Editing a minibinder against a bacterial Ryr domain

The surface this binder covers is formed mainly by two helices and nearby loops, where aromatic side chains and small residues lie among charged ones. It belongs to a ryanodine receptor Ryr domain-containing protein from Burkholderiaceae, and the sequence here may be a single domain of it. All structures and binding outcomes below are computed, not measured.

Target: MNVTQVARVVHEVERAYRMSVGETEVPSWEKASAQAREGAIFSVRAVAGGFMTPESTHEQWVREMTRLGWSRGDALDTEAKTHPHLIEYAALPREVQTRDALMVAVVRGALGIREPEDEEEAEAA

Starting binder: MSFFEEFLEDVKEFMGLTDEEAEEVREEALRRARERGVEPNFALYAWVVSNSKPPAFKERFLRR

Predicted structure:
């Protein structure tokens, strides 16, 4: 799959999950804005390199938000630059942890990132 | 081509960068990755969020 196809899968998986936990309308890939589709594509690129885990992805996001002047607050407030998820991964609501985990799993599986095809097993043999 | 190099090509095309500008972005992203302990691909993504003219996918970056 190419990166755009992977981004579509990520979008639809996230859409299904978000709706299952109570969001009322999340547009399909076909109805999403060009900006939303580009955002999904670039987020796939962000995760595709290295050994990204849900935890490490979140930690890096926190570091970059902090660099951009954001701080922890009780709500997302773009004027005050506060965000409730500027906390450790383990303290995140389960719903939020799950979104990170789903994206990372889709990206790694769908891009055919050369997962060791159980290379530990092959090397042991 | 590495995942980082593929991503940098996408950034170059998305932002209309010259070859020289793309090299400056490479160096900046790699420097930030080392200084901040983030993966190079993530550093590049965060650079794009901060430096793209339209805030096009900042909504997704903030939605986490």
């Amino acid at each position: 799959m190419n990166v755009t196809q992977v981004a579509r899968v990520v979008h639809e998986v996230e859409r299904a999950y978000r709706m299952s936990v109570g969001e009322t309308e999340v547009p399909s890939w076909e109805k999403a804005s060009a900006q939303a589709r580009e955002g999904a594509i670039f987020s796939v690129r962000a995760v595709a390199g290295g050994f990204m885990t849900p935890e490490s992805t979140h930690e890096q996001w926190v570091r970059e938000m902090t660099r951009l002047g954001w701080s922890r607050g009780d709500a997302l407030d773009t004027e005050a630059k506060t965000h409730p998820h500027l906390i450790e991964y383990a303290a995140l609501p389960r719903e939020v942890q799950t979104r990170d985990a789903l994206m990372v799993a889709v990206v790694r599986g769908a891009l055919g990132i050369r997962e060791p095809e159980d290379e530990e097993e092959a090397e042991a043999a | 081509m590495s995942f980082f190099e593929e991503f940098l090509e996408d950034v170059k095309e998305f932002m209309g960068l010259t070859d020289e500008e793309a090299e400056e972005v490479r160096e900046e992203a790699l420097r930030r990755a080392r200084e901040r302990g983030v993966e190079p691909n993530f550093a590049l993504y965060a650079w794009v969020v901060s430096n793209s003219k339209p805030p096009a996918f900042k909504e997704r970056f903030l939605r986490r």

The binder has 64 residues and four helices. Helix 1 lies against target F42 and R45, helices 2 and 3 meet the region around target E64, and helix 4 and the tail reach target E14 and W61. Each trial edits the template, meaning the best design so far, and is compared with it. Edits always refer to binder residues.

Trial 1. E39S shortens a loop glutamate that rests against target M52 and Q60, with a backbone hydrogen bond to the latter. Predicted binding is about the same, and the template stays. Serine only grazes target A46, M52 and Q60, which suggests that the glutamate's contacts add little overall.

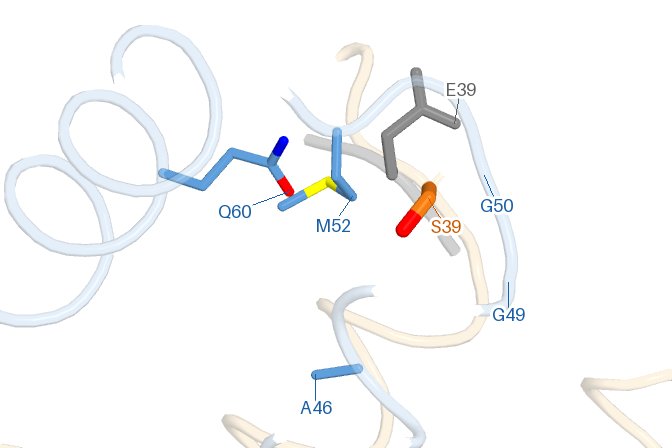
E39S near target M52 and Q60, with the old side chain in gray, the new one in orange and target residues in blue. Throughout, dashed lines are the polar contacts of just the one model drawn; the text follows the consensus of the predictions, so the two can differ.

Trial 2. P54N replaces a proline in the loop before helix 4 that has no lasting contact with the target. The edit is predicted to strengthen binding and joins the template. Asparagine lies against target Q35 and hydrogen bonds to its backbone, so a short polar side chain probably gives this loop a foothold.

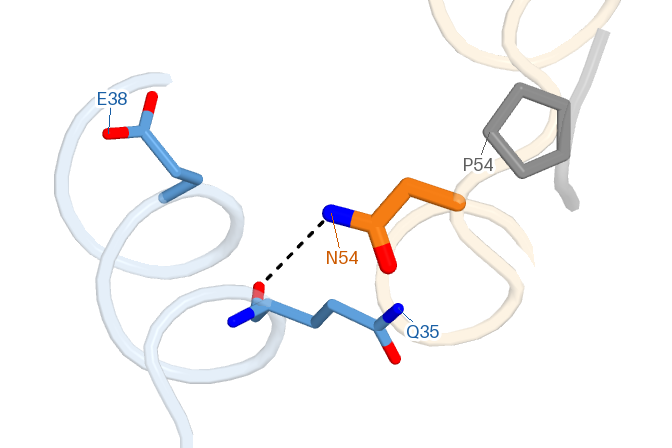
P54N beside target Q35 and E38.

Trial 3. R60Y and R63Y change two helix 4 arginines, both salt-bridged to target E14. The first also touches target G39 and A40 and hydrogen bonds to S43, while the second lies against the like-charged target R18. Predicted binding is far weaker, and both edits are dropped. Y60 contacts target A36, G39, A40 and S43, and Y63 meets target L76. Aromatic packing apparently cannot replace the lost polar bonds, though the two edits cannot be judged separately.

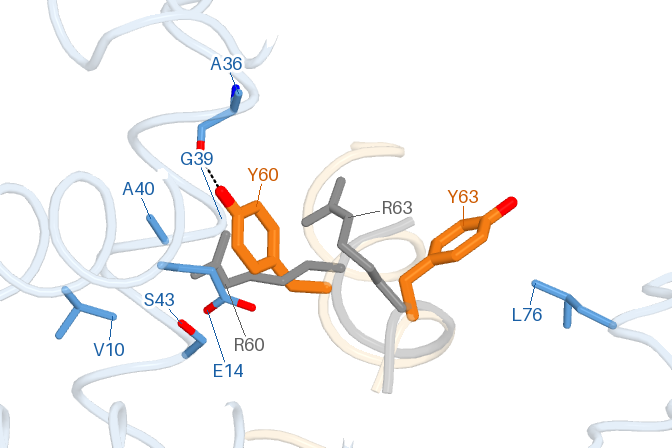
R60Y and R63Y with target E14, G39, A40, S43 and L76.

Trial 4. V38L enlarges a loop valine touching target Q60. R64H replaces the terminal arginine, which contacts target W61, pairs with D100 and has a backbone hydrogen bond to H85. The variant scores above the template and replaces it. Leucine also reaches target E64, while histidine gives up the salt bridge but adds contact with target H58 and a backbone hydrogen bond to R99. A closer fit at either site could explain the gain.

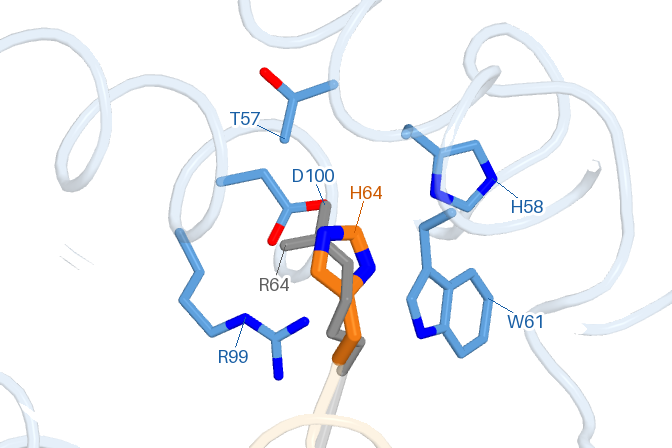
R64H among target H58, W61, R99 and D100.

Trial 5. R36L removes a helix 2 arginine that pairs with target E64, leans on R67 and has a backbone hydrogen bond to target R63. R63D reverses the binder's charge next to target R18. The pair is predicted to diminish binding greatly and is discarded. The variant cannot be placed reliably on the target, so the lost salt bridge is only a possible cause.

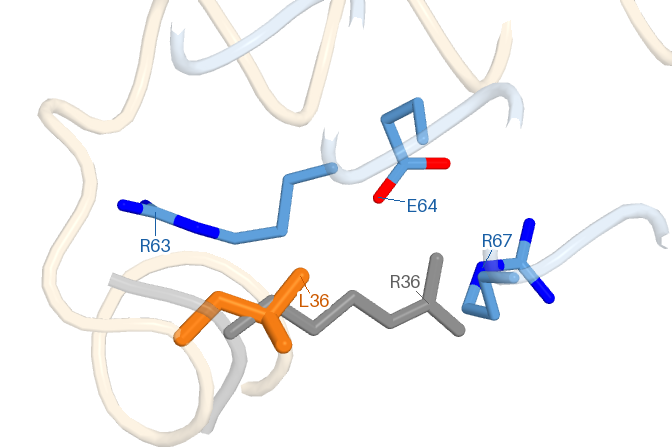
R36L overlaid on the template's pose, near target R63, E64 and R67.

Trial 6. V11G and F14Y alter helix 1, where the valine touches target F42 and the phenylalanine touches target E38, I41 and F42. The variant scores far below the template, which is retained. No dependable bound arrangement emerges. Glycine may loosen the helix and remove packing, or the tyrosine hydroxyl may be costly to bury.

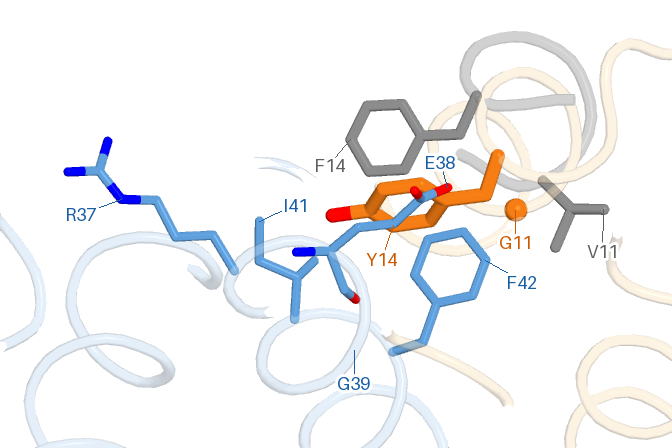
V11G and F14Y overlaid on the template's pose, near target E38, I41 and F42.

Trial 7. Y45W enlarges a helix 3 ring lying over target F42, S43 and A46. Predicted binding is weaker, so tyrosine stays. Tryptophan touches the same residues, while binder R63 loses its packing against target R18. The contacts offer no clear explanation, though the larger ring may fit this patch less comfortably.

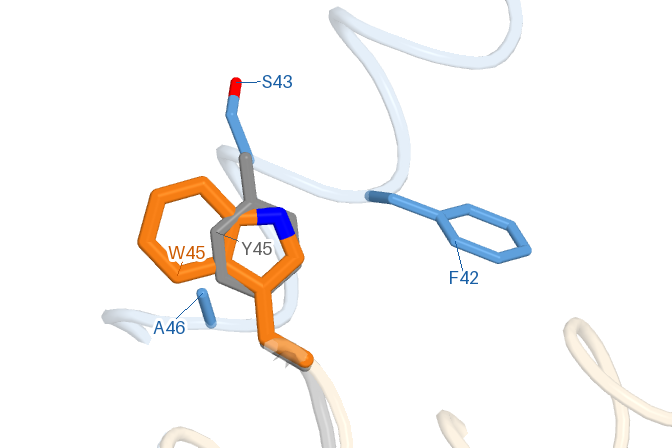
Y45W over target F42, S43 and A46.

Trial 8. R32Q changes a helix 2 residue with no persistent target contact, and Y45W again replaces the tyrosine over target F42, S43 and A46. The combination is inferior by the score and is set aside. Glutamine finds no partner and tryptophan keeps the same neighbors. Since Y45W also scores lower alone, it is the likelier cause.

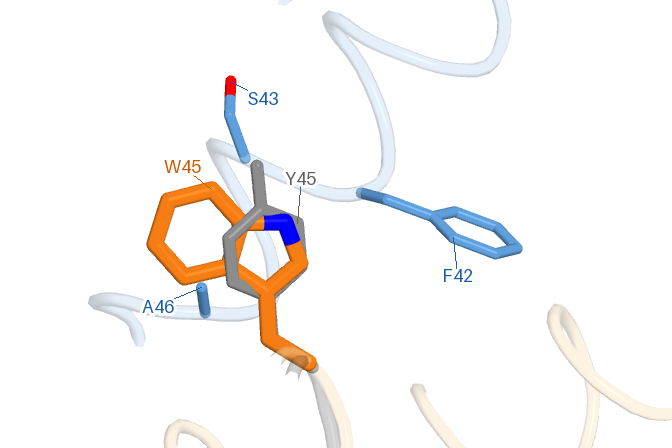
Y45W in the paired variant, with target F42, S43 and A46.

Trial 9. S50E changes a helix 3 serine with no regular target partner, and F57L trims a helix 4 ring touching target E38, G39 and F42. Together they are predicted to boost binding, and both are carried forward. E50 forms a salt bridge with target R67, L57 still meets target G39 and F42, and binder N54 settles against target E38. The new charge pair, a better-seated loop or both may be responsible.

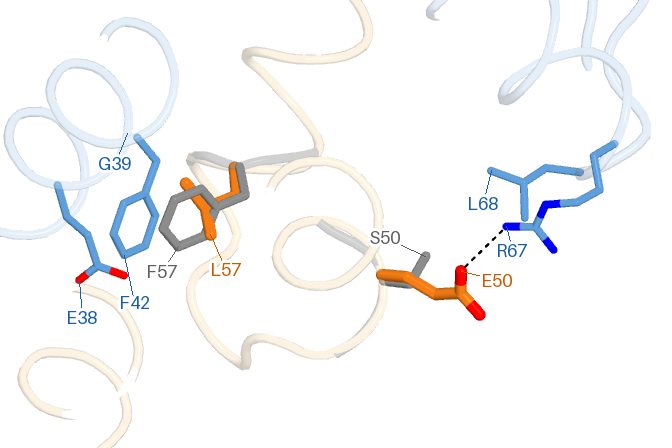
S50E and F57L with target E38, G39, F42 and R67.

Trial 10. F42N replaces the binder's own F42, which sits in helix 3 against target M52, Q60 and W61. R63Q neutralizes the arginine that touches target R18 and has a backbone hydrogen bond to R99. Predicted binding is weaker, and neither is kept. Asparagine hydrogen bonds to target Q60 but leaves M52 and W61, and glutamine retains only the backbone bond. Lost hydrophobic packing is a plausible cause.

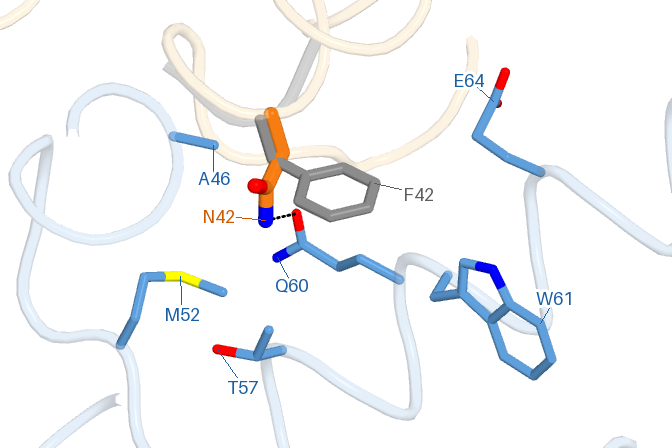
Binder edit F42N near target M52, Q60 and W61.

Trial 11. V25T alters a helix 2 valine with no stable target contact, and H64R reverts the histidine that touches target W61 and bonds through the backbone to H85. The variant scores below the template and is dropped. Threonine gains no contact, and arginine regains its salt bridge to target D100, while binder F3 and E6 lose contacts. Histidine may suit the terminus better, as trial 4 would allow, or threonine may destabilize helix 2.

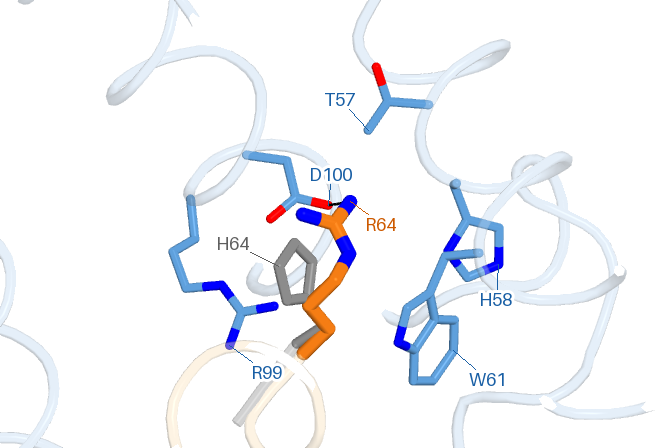
H64R among target W61, R99 and D100.

Trial 12. E6L replaces a helix 1 glutamate salt-bridged to target R45. The variant scores about level with the template, which is unchanged. Leucine only brushes that arginine. The bridge seems dispensable, perhaps because binder D10 also pairs with target R45.

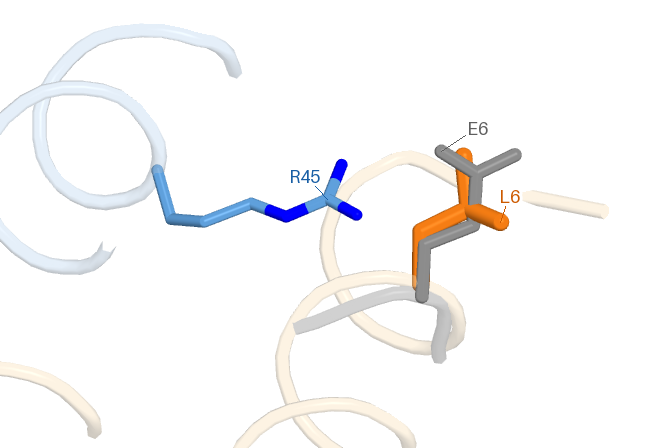
E6L next to target R45.

Trial 13. F7V shrinks a helix 1 ring lying against target F42 and R45, and A56E lengthens a helix 4 alanine touching target Q35. The edits are predicted to weaken binding sharply and are left out. Valine hardly reaches the target, whereas glutamate contacts target Q35 and A36. A gap left by the ring is the more obvious suspect, although neither edit is tested alone.

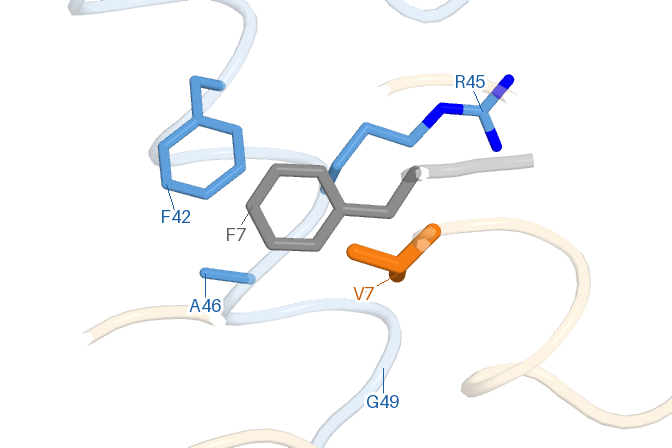
F7V near target F42, R45 and G49.

Trial 14. E6L again replaces the glutamate paired with target R45, and F61V shrinks a helix 4 ring resting on target W61 and M65. Predicted binding is essentially unchanged, so the template stands. Leucine skims target R45, and valine keeps only the backbone hydrogen bond to target W61. The ring may contribute little, or a new hydrogen bond from binder H64 to target H58 may compensate.

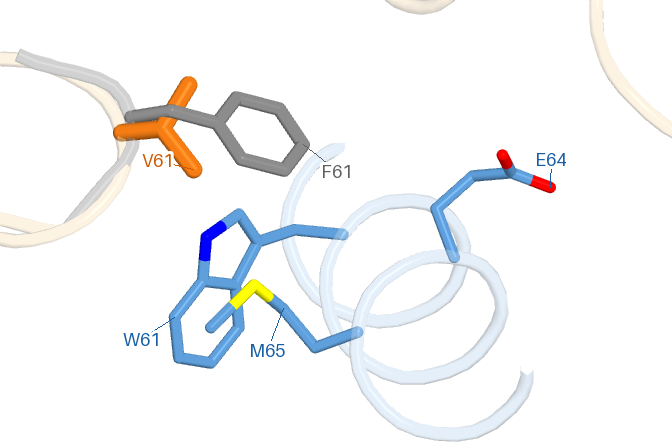
F61V beside target W61, E64 and M65.

Trial 15. D10Y replaces the helix 1 aspartate paired with target R45. L62Q changes a helix 4 leucine that touches target M65 and W70 and has a backbone hydrogen bond to H83. The result is inferior by the score and is not retained. Tyrosine lies against target F42 and R45, glutamine loses target M65, and binder E6 also loses its salt bridge. Either the missing charge pairs or poorer hydrophobic contact could account for this.

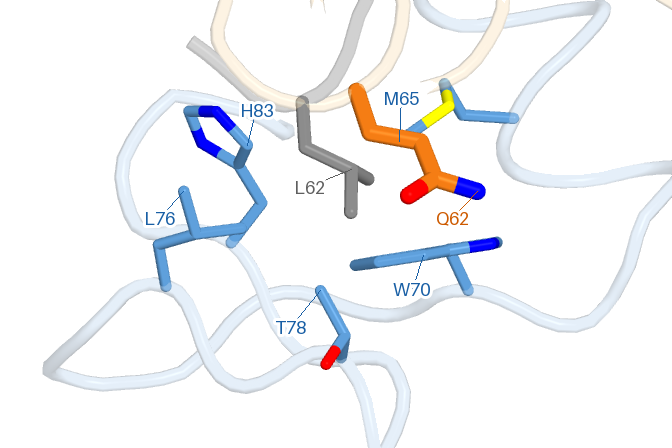
L62Q near target M65, W70 and H83.

Trial 16. N54Q lengthens the loop asparagine hydrogen bonded to target Q35 and E38. R60Y replaces the arginine that lies across target G39 and A40 and bonds to E14 and S43. Predicted binding is much weaker, and the template holds. Glutamine makes no lasting contact, and tyrosine touches only target G39. Both sites lose polar bonds that probably depend on side chains of a particular reach and chemistry.

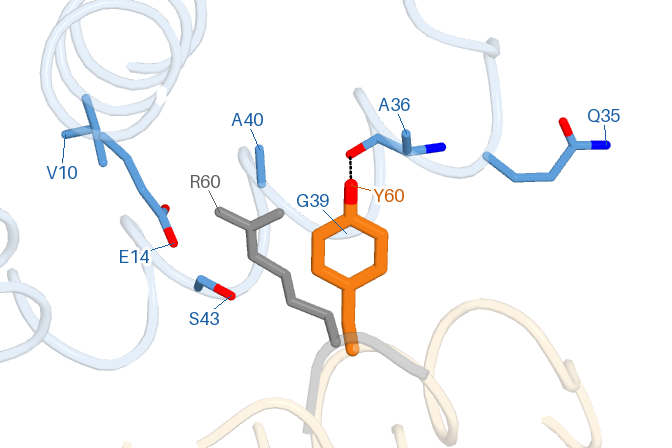
R60Y with target E14, G39, A40 and S43.

Trial 17. E6F and E50K replace glutamates paired with target R45 and R67, respectively. The pair is predicted to diminish binding and is rejected. Neither new side chain holds a target contact. Because position 6 tolerates leucine, suspicion falls on placing lysine near the positive target R67, though phenylalanine may carry its own cost.

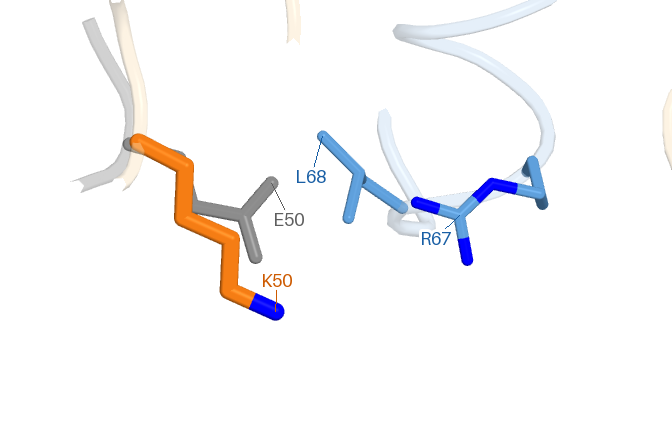
E50K near target R67 and L68.

Trial 18. D10Y again replaces the aspartate paired with target R45, and R63A truncates the binder arginine lying against target R18. The variant scores below the template and is not adopted. Tyrosine meets target F42 and R45, and alanine keeps the backbone hydrogen bond to target R99. As in trial 15, target R45 loses its salt bridges to binder positions 6 and 10, a possible shared cause, though the alanine may also contribute.

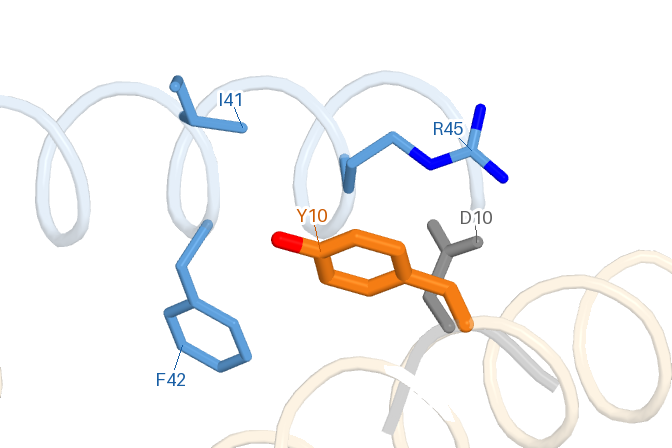
D10Y near target I41, F42 and R45, with the template overlaid on the new pose.

The best design overall comes from trial 9 and carries V38L, S50E, P54N, F57L and R64H. Its predicted binding is far stronger than that of the starting binder, and its interface is modelled with confidence.

Final binder: MSFFEEFLEDVKEFMGLTDEEAEEVREEALRRARERGLEPNFALYAWVVENSKNPALKERFLRH

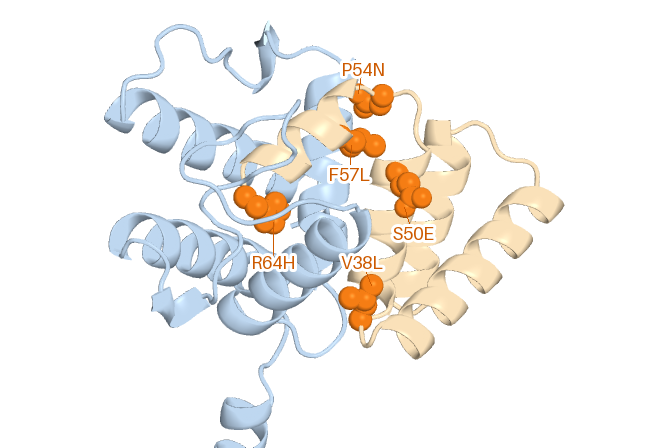
The final complex, with the target in pale blue, the binder in pale orange and side chains that differ from the start as orange spheres.

The predictions favor a binder that surrounds target F42 with nonpolar and aromatic side chains, here binder F7, V11, F14, Y45, V48 and L57, with tyrosine preferred to tryptophan at position 45. They also lean toward hydrophobic residues at binder 42, against target M52 and W61, and at binder 62, against target M65 and W70.

Around that core, they favor well-matched polar partners: asparagine at binder 54 for target Q35 and E38, arginine at 60 for target E14 and S43, arginine at 36 for target E64, and acids at 10 and 50 for target R45 and R67. Binder L38 and H64 are favored as a pair. Apart from positions 45 and 54, these preferences rest on paired edits or contacts alone, so individual contributions remain uncertain.

Binder positions 6, 39 and 61 accept leucine, serine and valine, respectively, with little predicted change. The predictions argue against shrinking binder F7 or V11, making the hydrophobic contacts polar, putting tyrosine at 60, or leaving target R45 without an acidic partner. Every variant replacing binder R63 also scores lower, always alongside another edit, so its closeness to a like charge is not reason enough to remove it.